# Shaping a nanobody against a molybdopterin synthase subunit

The starting design is a 119-residue nanobody whose three binding loops sit around a helix of its target, the molybdopterin synthase sulfur carrier subunit from Erythrobacteraceae. All structures and binding effects here come from prediction, not measurement.

Target sequence: MKQGIRIVYLGRLAEVAGKPESEIGSSFGELDWPDILAVLDNHVADGLADAVRDERVKVALNGAVLADRESLVARNGDEVAFLPPVSGG

Starting design: QGQLVESGGGLVQPGGSLRLSCADAGSTRRFNVMAWYRQAPGKERELVARIIGGDLENYADFVKGRFTISRDNAKSTLYLQMNSLKPEDTAMYYCARIDYTSRRTEYYWGQGTRVTVSA

Co-folded model of the target and the binder:
Amino acid sequence: MKQGIRIVYLGRLAEVAGKPESEIGSSFGELDWPDILAVLDNHVADGLADAVRDERVKVALNGAVLADRESLVARNGDEVAFLPPVSGG
Amino acid sequence: QGQLVESGGGLVQPGGSLRLSCADAGSTRRFNVMAWYRQAPGKERELVARIIGGDLENYADFVKGRFTISRDNAKSTLYLQMNSLKPEDTAMYYCARIDYTSRRTEYYWGQGTRVTVSA
Repeated sequence: MKQGIRIVYLGRLAEVAGKPESEIGSSFGELDWPDILAVLDNHVADGLADAVRDERVKVALNGAVLADRESLVARNGDEVAFLPPVSGG
Repeated sequence: QGQLVESGGGLVQPGGSLRLSCADAGSTRRFNVMAWYRQAPGKERELVARIIGGDLENYADFVKGRFTISRDNAKSTLYLQMNSLKPEDTAMYYCARIDYTSRRTEYYWGQGTRVTVSA
């Protein structure tokens, strides 16, 4: 299998995605935040891009939660995790 | 005034081929989503094919390997190679660019090019 970007959906986001994770490859070598949204909307599930747009959703790159998710850049071999807000949030 | 301009439509016999083109003068991103949609009279507009960047392609089930979407980044041009055309492929074909931001998804549409498959 070719290496790609592993996208992990936690909590209710897995239900929106219809799966707990996806693997996406790109010949461009890297995907930024808008690119990830495009992948979610076009290759994963209707409504998923809008669900992760919720500002309370956290993004972790290779296990490290990003302070500014709009600075996300993912490359093949990376893992991007979407973490929904905890209750009471 | 960035605009998507489709061309390549026309009248073709069943079993024939056409190549649709879409020039995207307004796009500067290397990685965006482009797509072909079609709409026959009295029917809803439907996805034909889409491409993300240059290598992530998706086709509607009715295509069944007859059409190929591709993209020439140097010319900022999207293509749809249509083979083994059937009368049911008769429709207006639209090029779309789909831009993503943190707040919304934005669709940009061309004016369409007509494809008629008839004996």

Numbering runs sequentially along each chain, not by an antibody scheme. In CDR1, R29 forms salt bridges with target D32 and D35, while F31 rests against target F28, L31 and D35. In CDR2, R50 and I52 meet target N42, and D55 reaches target S26 and S27. In CDR3, Y100 lies along the helix, S102 hydrogen-bonds to target W33 and E70, and neighbouring loop residues hold target R53.

## Round 1: F31D+G53V

The binder receives F31D+G53V, and predicted binding improves. D31 gives up the phenylalanine's contacts, but V53 now covers target F28, L31, D35 and V39, a largely hydrophobic patch that glycine hardly reached. Binder R30 and N32 also gain bonds to target D35. Valine plausibly takes over the packing role, though neither swap is tested alone. Both carry forward.

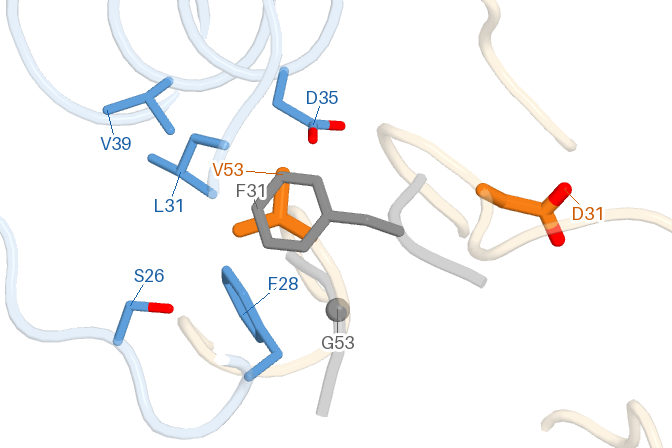
F31D+G53V near target F28, L31, D35 and V39, with old side chains gray, new ones orange and target residues blue. Dashes in these pictures mark polar contacts in a single prediction; the discussion ignores those that don't recur across predictions.

## Round 2: R30K+Y100F+R103S

The predicted effect of R30K+Y100F+R103S is far weaker engagement than in the best design so far. No reliable pose emerges. Phenylalanine lacks the hydroxyl through which Y100 bonds to target D41 and N42, and lysine may not reproduce R30's hold on target E30 and D35. Either loss seems costlier than R103's faint contact with target R53.

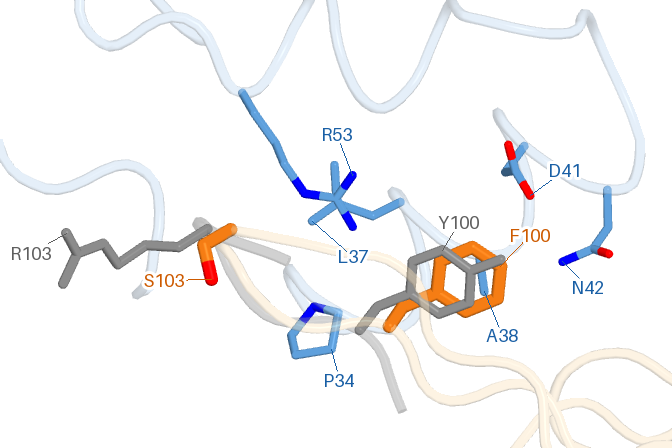
Y100F and R103S beside target P34, L37, A38, D41, N42 and R53.

## Round 3: E57I+T101S+R104G

Following E57I+T101S+R104G, the modelled complex is more stable. Binder position 57 has no lasting contact either way, and positions 101 and 104 keep their backbone hydrogen bonds to target R53. Binder R30 and N32 even lose their bonds to target D35, which now has the like-charged binder D31 nearby. The contacts do not explain the gain. All three swaps are kept.

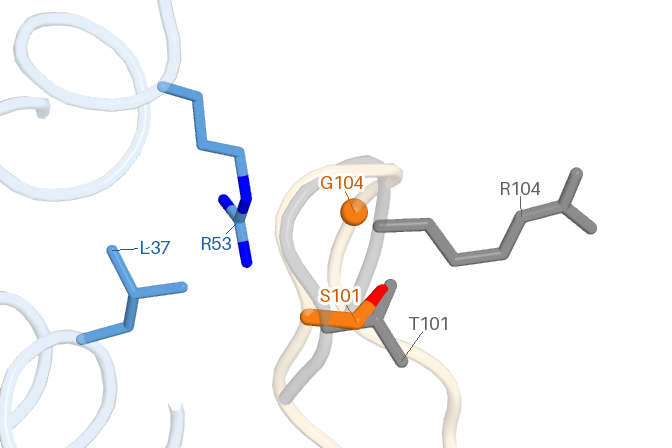
T101S and R104G with target L37 and R53.

## Round 4: R29Y+I52N+T105F

The next change is R29Y+I52N+T105F, and predicted binding declines steeply. The variant cannot be placed with confidence. Tyrosine cannot replace R29's salt bridges to target D32 and D35, asparagine is more polar than the isoleucine against target A38 and N42, and phenylalanine lacks T105's hydroxyl for target R53. Any of these could contribute.

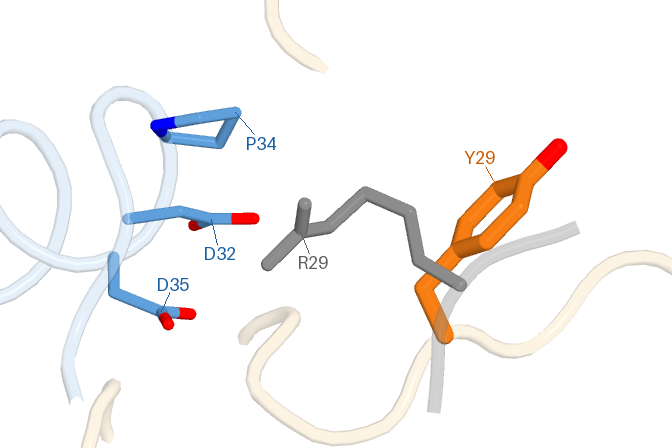
R29Y laid onto the earlier pose, near target D32, P34 and D35.

## Round 5: R29M+V53R+T105Y

With R29M+V53R+T105Y, computed engagement falls far below the best design so far. The pose is uncertain, so the old contacts are the only guide. Methionine removes the charge facing target D32 and D35, arginine brings bulk and charge where V53 meets target L31 and V39, and tyrosine may crowd target R53.

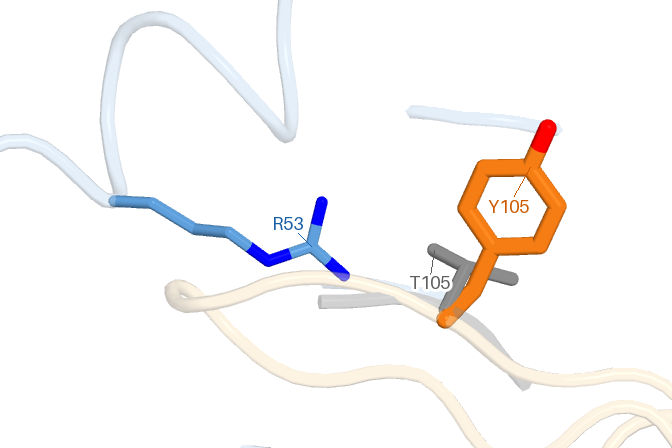
T105Y laid onto the earlier pose, beside target R53.

## Round 6: S101T+S102I

After S101T+S102I, the complex is predicted to be far less stable. It has no dependable pose. Earlier designs accommodate T101, so suspicion falls on I102, whose branched, nonpolar side chain cannot make serine's hydrogen bonds to target W33 and E70.

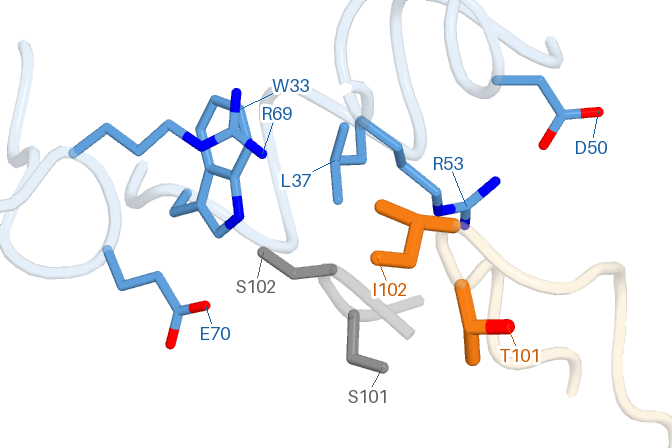
S101T+S102I laid onto the earlier pose, among target W33, L37, R53 and E70.

## Round 7: R29S+V53G

The binder takes R29S+V53G, and the expected outcome is a large decline in binding. The pose shifts. S29 retains none of arginine's contacts with target D32, P34 and D35, while G53 leaves target L31, D35 and V39 and only grazes target F28. Charge pairing and hydrophobic packing disappear together, so their costs cannot be separated.

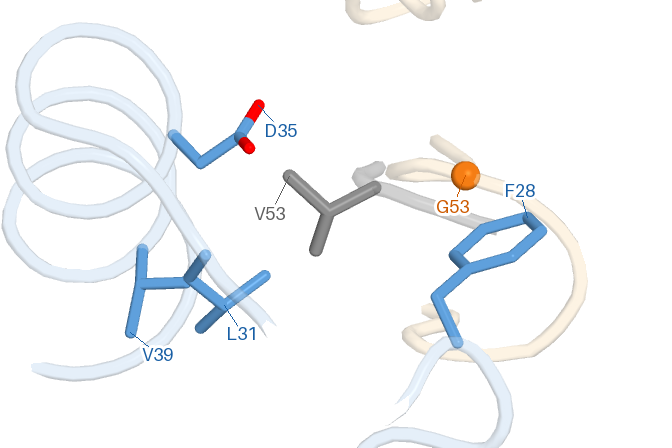
V53G with target F28, L31, D35 and V39.

## Round 8: R103L+G104Y

R103L+G104Y reduces predicted engagement relative to the best design so far. The nanobody sits differently. L103, replacing an arginine with no steady partner, meets target H43 and the backbone of target G25. Y104 lies against target G25, S26 and S27 instead of bonding to target R53. The new contacts apparently do not repay the loss of the old arrangement.

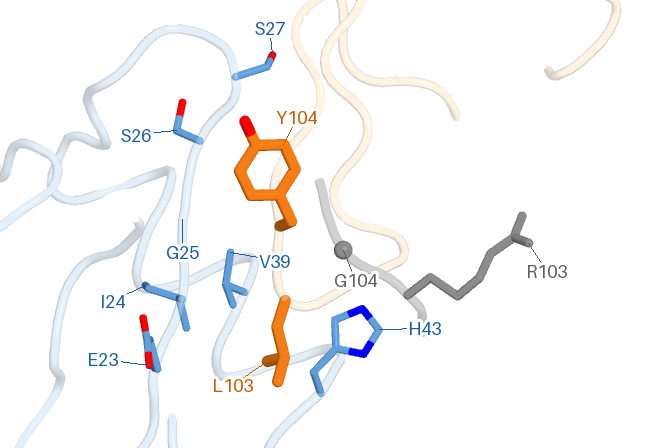
R103L+G104Y near target G25, S26, S27 and H43, with the old binder laid onto the new pose.

## Round 9: R103W+G104E

Following R103W+G104E, the modelled complex is much less stable. Again the pose differs: W103 reaches target I24, G25 and H43, while E104 trades glycine's backbone bond to target R53 for contact with target G25 and S26. As in the previous round, new contacts need not add up to a better interface.

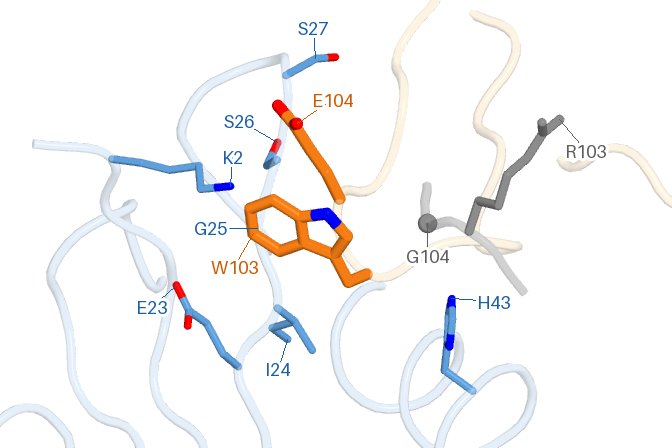
R103W+G104E near target I24, G25, S26 and H43, with the old binder laid onto the new pose.

## Round 10: R30W+D55H

The swaps R30W+D55H are made, and predicted binding drops sharply. No convincing placement is found. Beforehand, R30 only brushes target F28, and D55 only brushes target S26 and S27, so direct contacts explain little. Losing a positive charge near the target's acidic patch may matter.

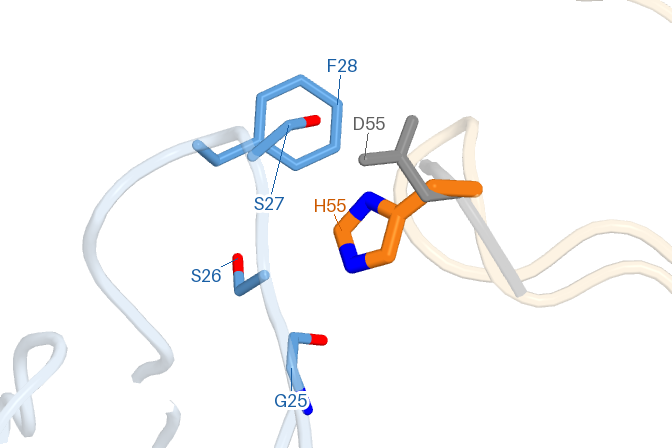
D55H laid onto the earlier pose, beside target G25, S26, S27 and F28.

## Round 11: R30E+T105V

The computed effect of R30E+T105V is engagement far below the best design so far. The pose is unresolved. Glutamate reverses the charge near target E30, D32 and D35, which could cause repulsion. Valine keeps threonine's shape but lacks the hydroxyl that bonds to target R53.

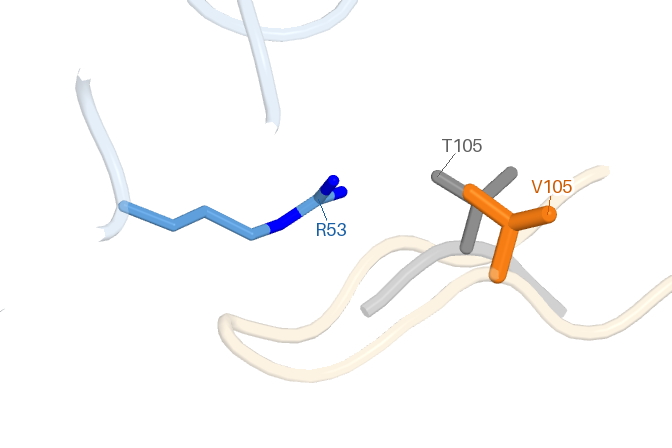
T105V laid onto the earlier pose, next to target R53.

## Round 12: D31P+S102Q

After D31P+S102Q, the predicted complex is more stable. Proline makes no lasting contact but removes a negative charge beside target D35, to which binder R30 and N32 bond once more. Q102 keeps serine's hydrogen bond to target W33, loses the one to target E70, and bonds to the backbone of target R53 while resting against target R53 and E70. Reduced repulsion and longer polar reach may both help. Both swaps carry forward.

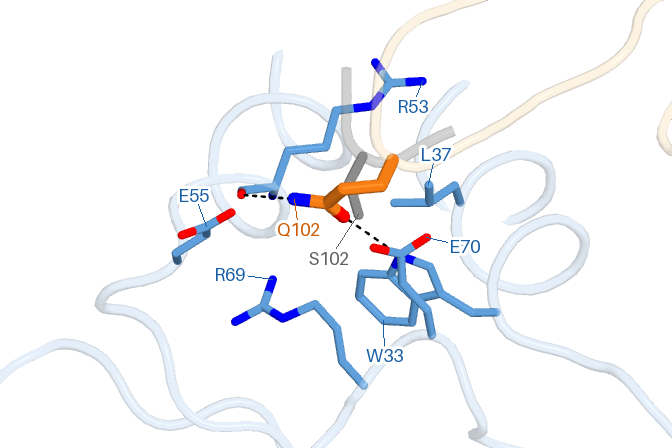
S102Q among target W33, L37, R53 and E70.

## Round 13: R30G+G104N

The binder is given R30G+G104N, and expected binding declines greatly. G30 loses arginine's salt bridge to target D35 and its contact with target F28. N104 only skims target R53, where glycine made a backbone hydrogen bond. A new backbone bond from binder Q102 to that arginine seems insufficient compensation.

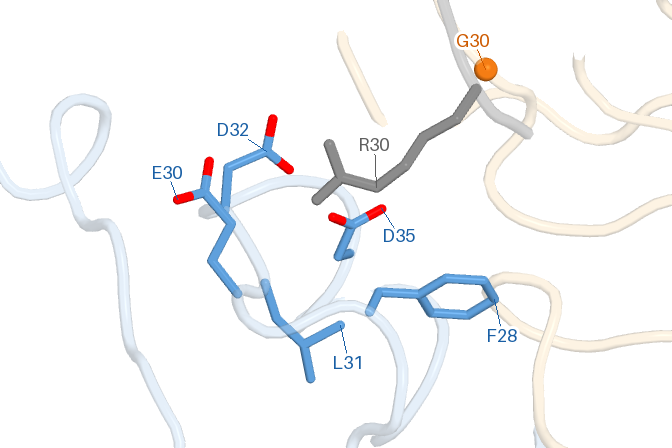
R30G with target F28, E30, D32 and D35.

## Round 14: V33A+R50S+N58T

Under V33A+R50S+N58T, modelled engagement is lower than in the best design so far. Binder positions 33 and 58 make only glancing contacts before and after. The likelier cause is position 50, where arginine hydrogen-bonds to the side chain and backbone of target N42 and the shorter serine scarcely reaches it.

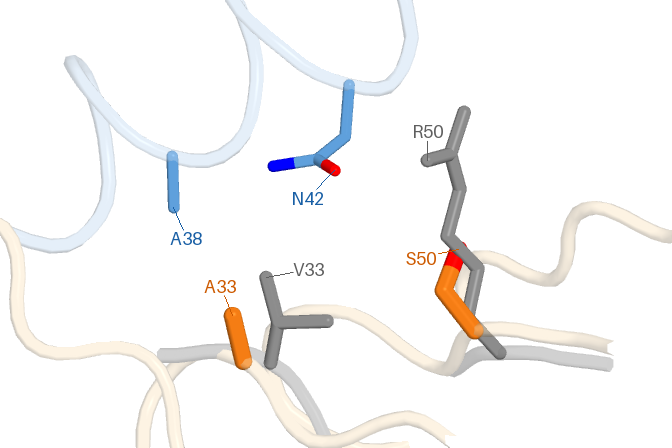
R50S and V33A beside target A38 and N42.

## Round 15: R30I+G54V+Y100D

Following R30I+G54V+Y100D, the computed complex is far less stable. No trustworthy pose remains. Aspartate removes the ring lying across target P34, L37 and A38 and would put a negative charge near target D41. Isoleucine cannot keep R30's salt bridge to target D35. Binder G54 has no regular contact to lose, though valine could strain its loop.

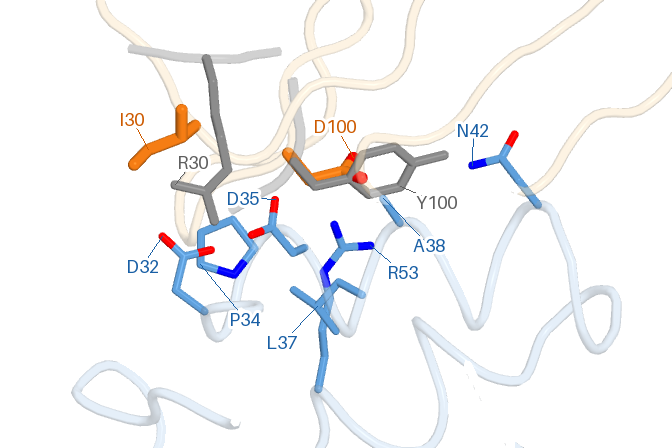
Y100D and R30I laid onto the earlier pose, near target P34, D35, L37, A38 and N42.

## Round 16: R30S+G104D

The change is R30S+G104D, and predicted binding falls a long way. S30 lets go of target F28 and D35, and D104 loses the backbone bond to target R53. Bonds from binder S101 to target R53 and from binder Q102 to target W33 also vanish, suggesting a wider disturbance of CDR3.

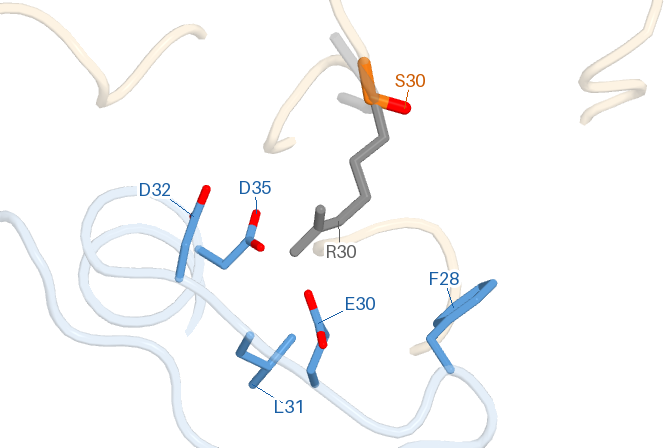
R30S with target F28, E30, D32 and D35.

## Round 17: G54H+T105R

With G54H+T105R, predicted engagement is comparable to the best design so far. H54 adds only light contact with target S26 and S27, while binder D55 loses its packing against target S27. R105 exchanges threonine's hydrogen bond to target R53 for a salt bridge with target D41, and binder R30 gains one with target D32. Gains and losses may cancel, and the swaps are not kept.

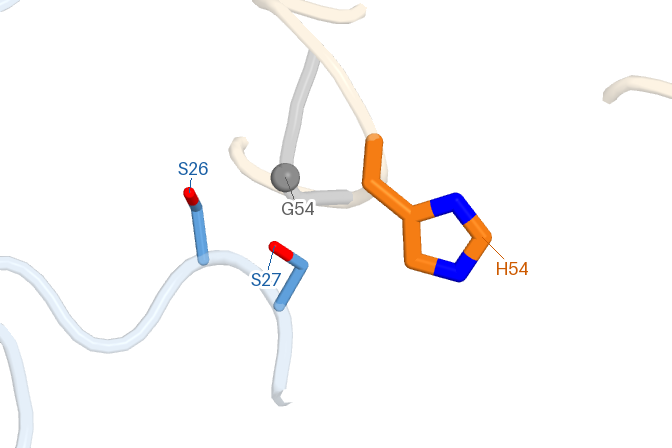
G54H beside target S26 and S27, with the old binder laid onto the new pose.

## The best design and what this target wants

The best design overall comes from round 12. It differs from the start by F31P+G53V+E57I+T101S+S102Q+R104G and is predicted to bind far better, with a confidently modelled interface.

Final design: QGQLVESGGGLVQPGGSLRLSCADAGSTRRPNVMAWYRQAPGKERELVARIIVGDLINYADFVKGRFTISRDNAKSTLYLQMNSLKPEDTAMYYCARIDYSQRGTEYYWGQGTRVTVSA

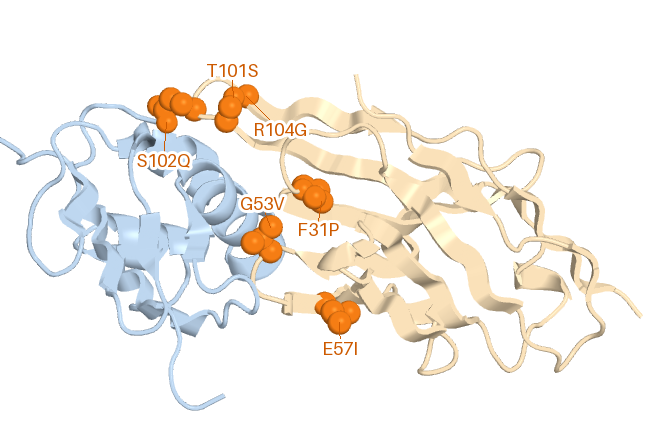
The whole final complex, with the target pale blue, the binder pale orange and side chains that differ from the start as orange spheres.

The predictions favor arginines at binder positions 29 and 30, facing the acidic patch at target D32 and D35, supported by binder N32 and an uncharged residue at 31. Every variant replacing either arginine fares far worse, although each carries other swaps too. In CDR2, they favor a compact hydrophobic residue at 53 against target L31, nonpolar I52 and L56 over target V39, and the long, hydrogen-bonding R50 at target N42.

In CDR3, the favored side chain at 100 is tyrosine, with a ring for the target helix and a hydroxyl for target D41 and N42. Position 102 suits a polar residue, such as glutamine, that can bond to target W33. Binder S101 and G104 hold target R53 through their backbones, so loop shape probably matters more than side-chain size, since arginine at 104 makes the same bond.

The predictions argue against acidic binder residues facing the target's aspartates, glycine or arginine at 53, a nonpolar side chain at 102, and swaps at 103 and 104 that draw CDR3 away from target R53.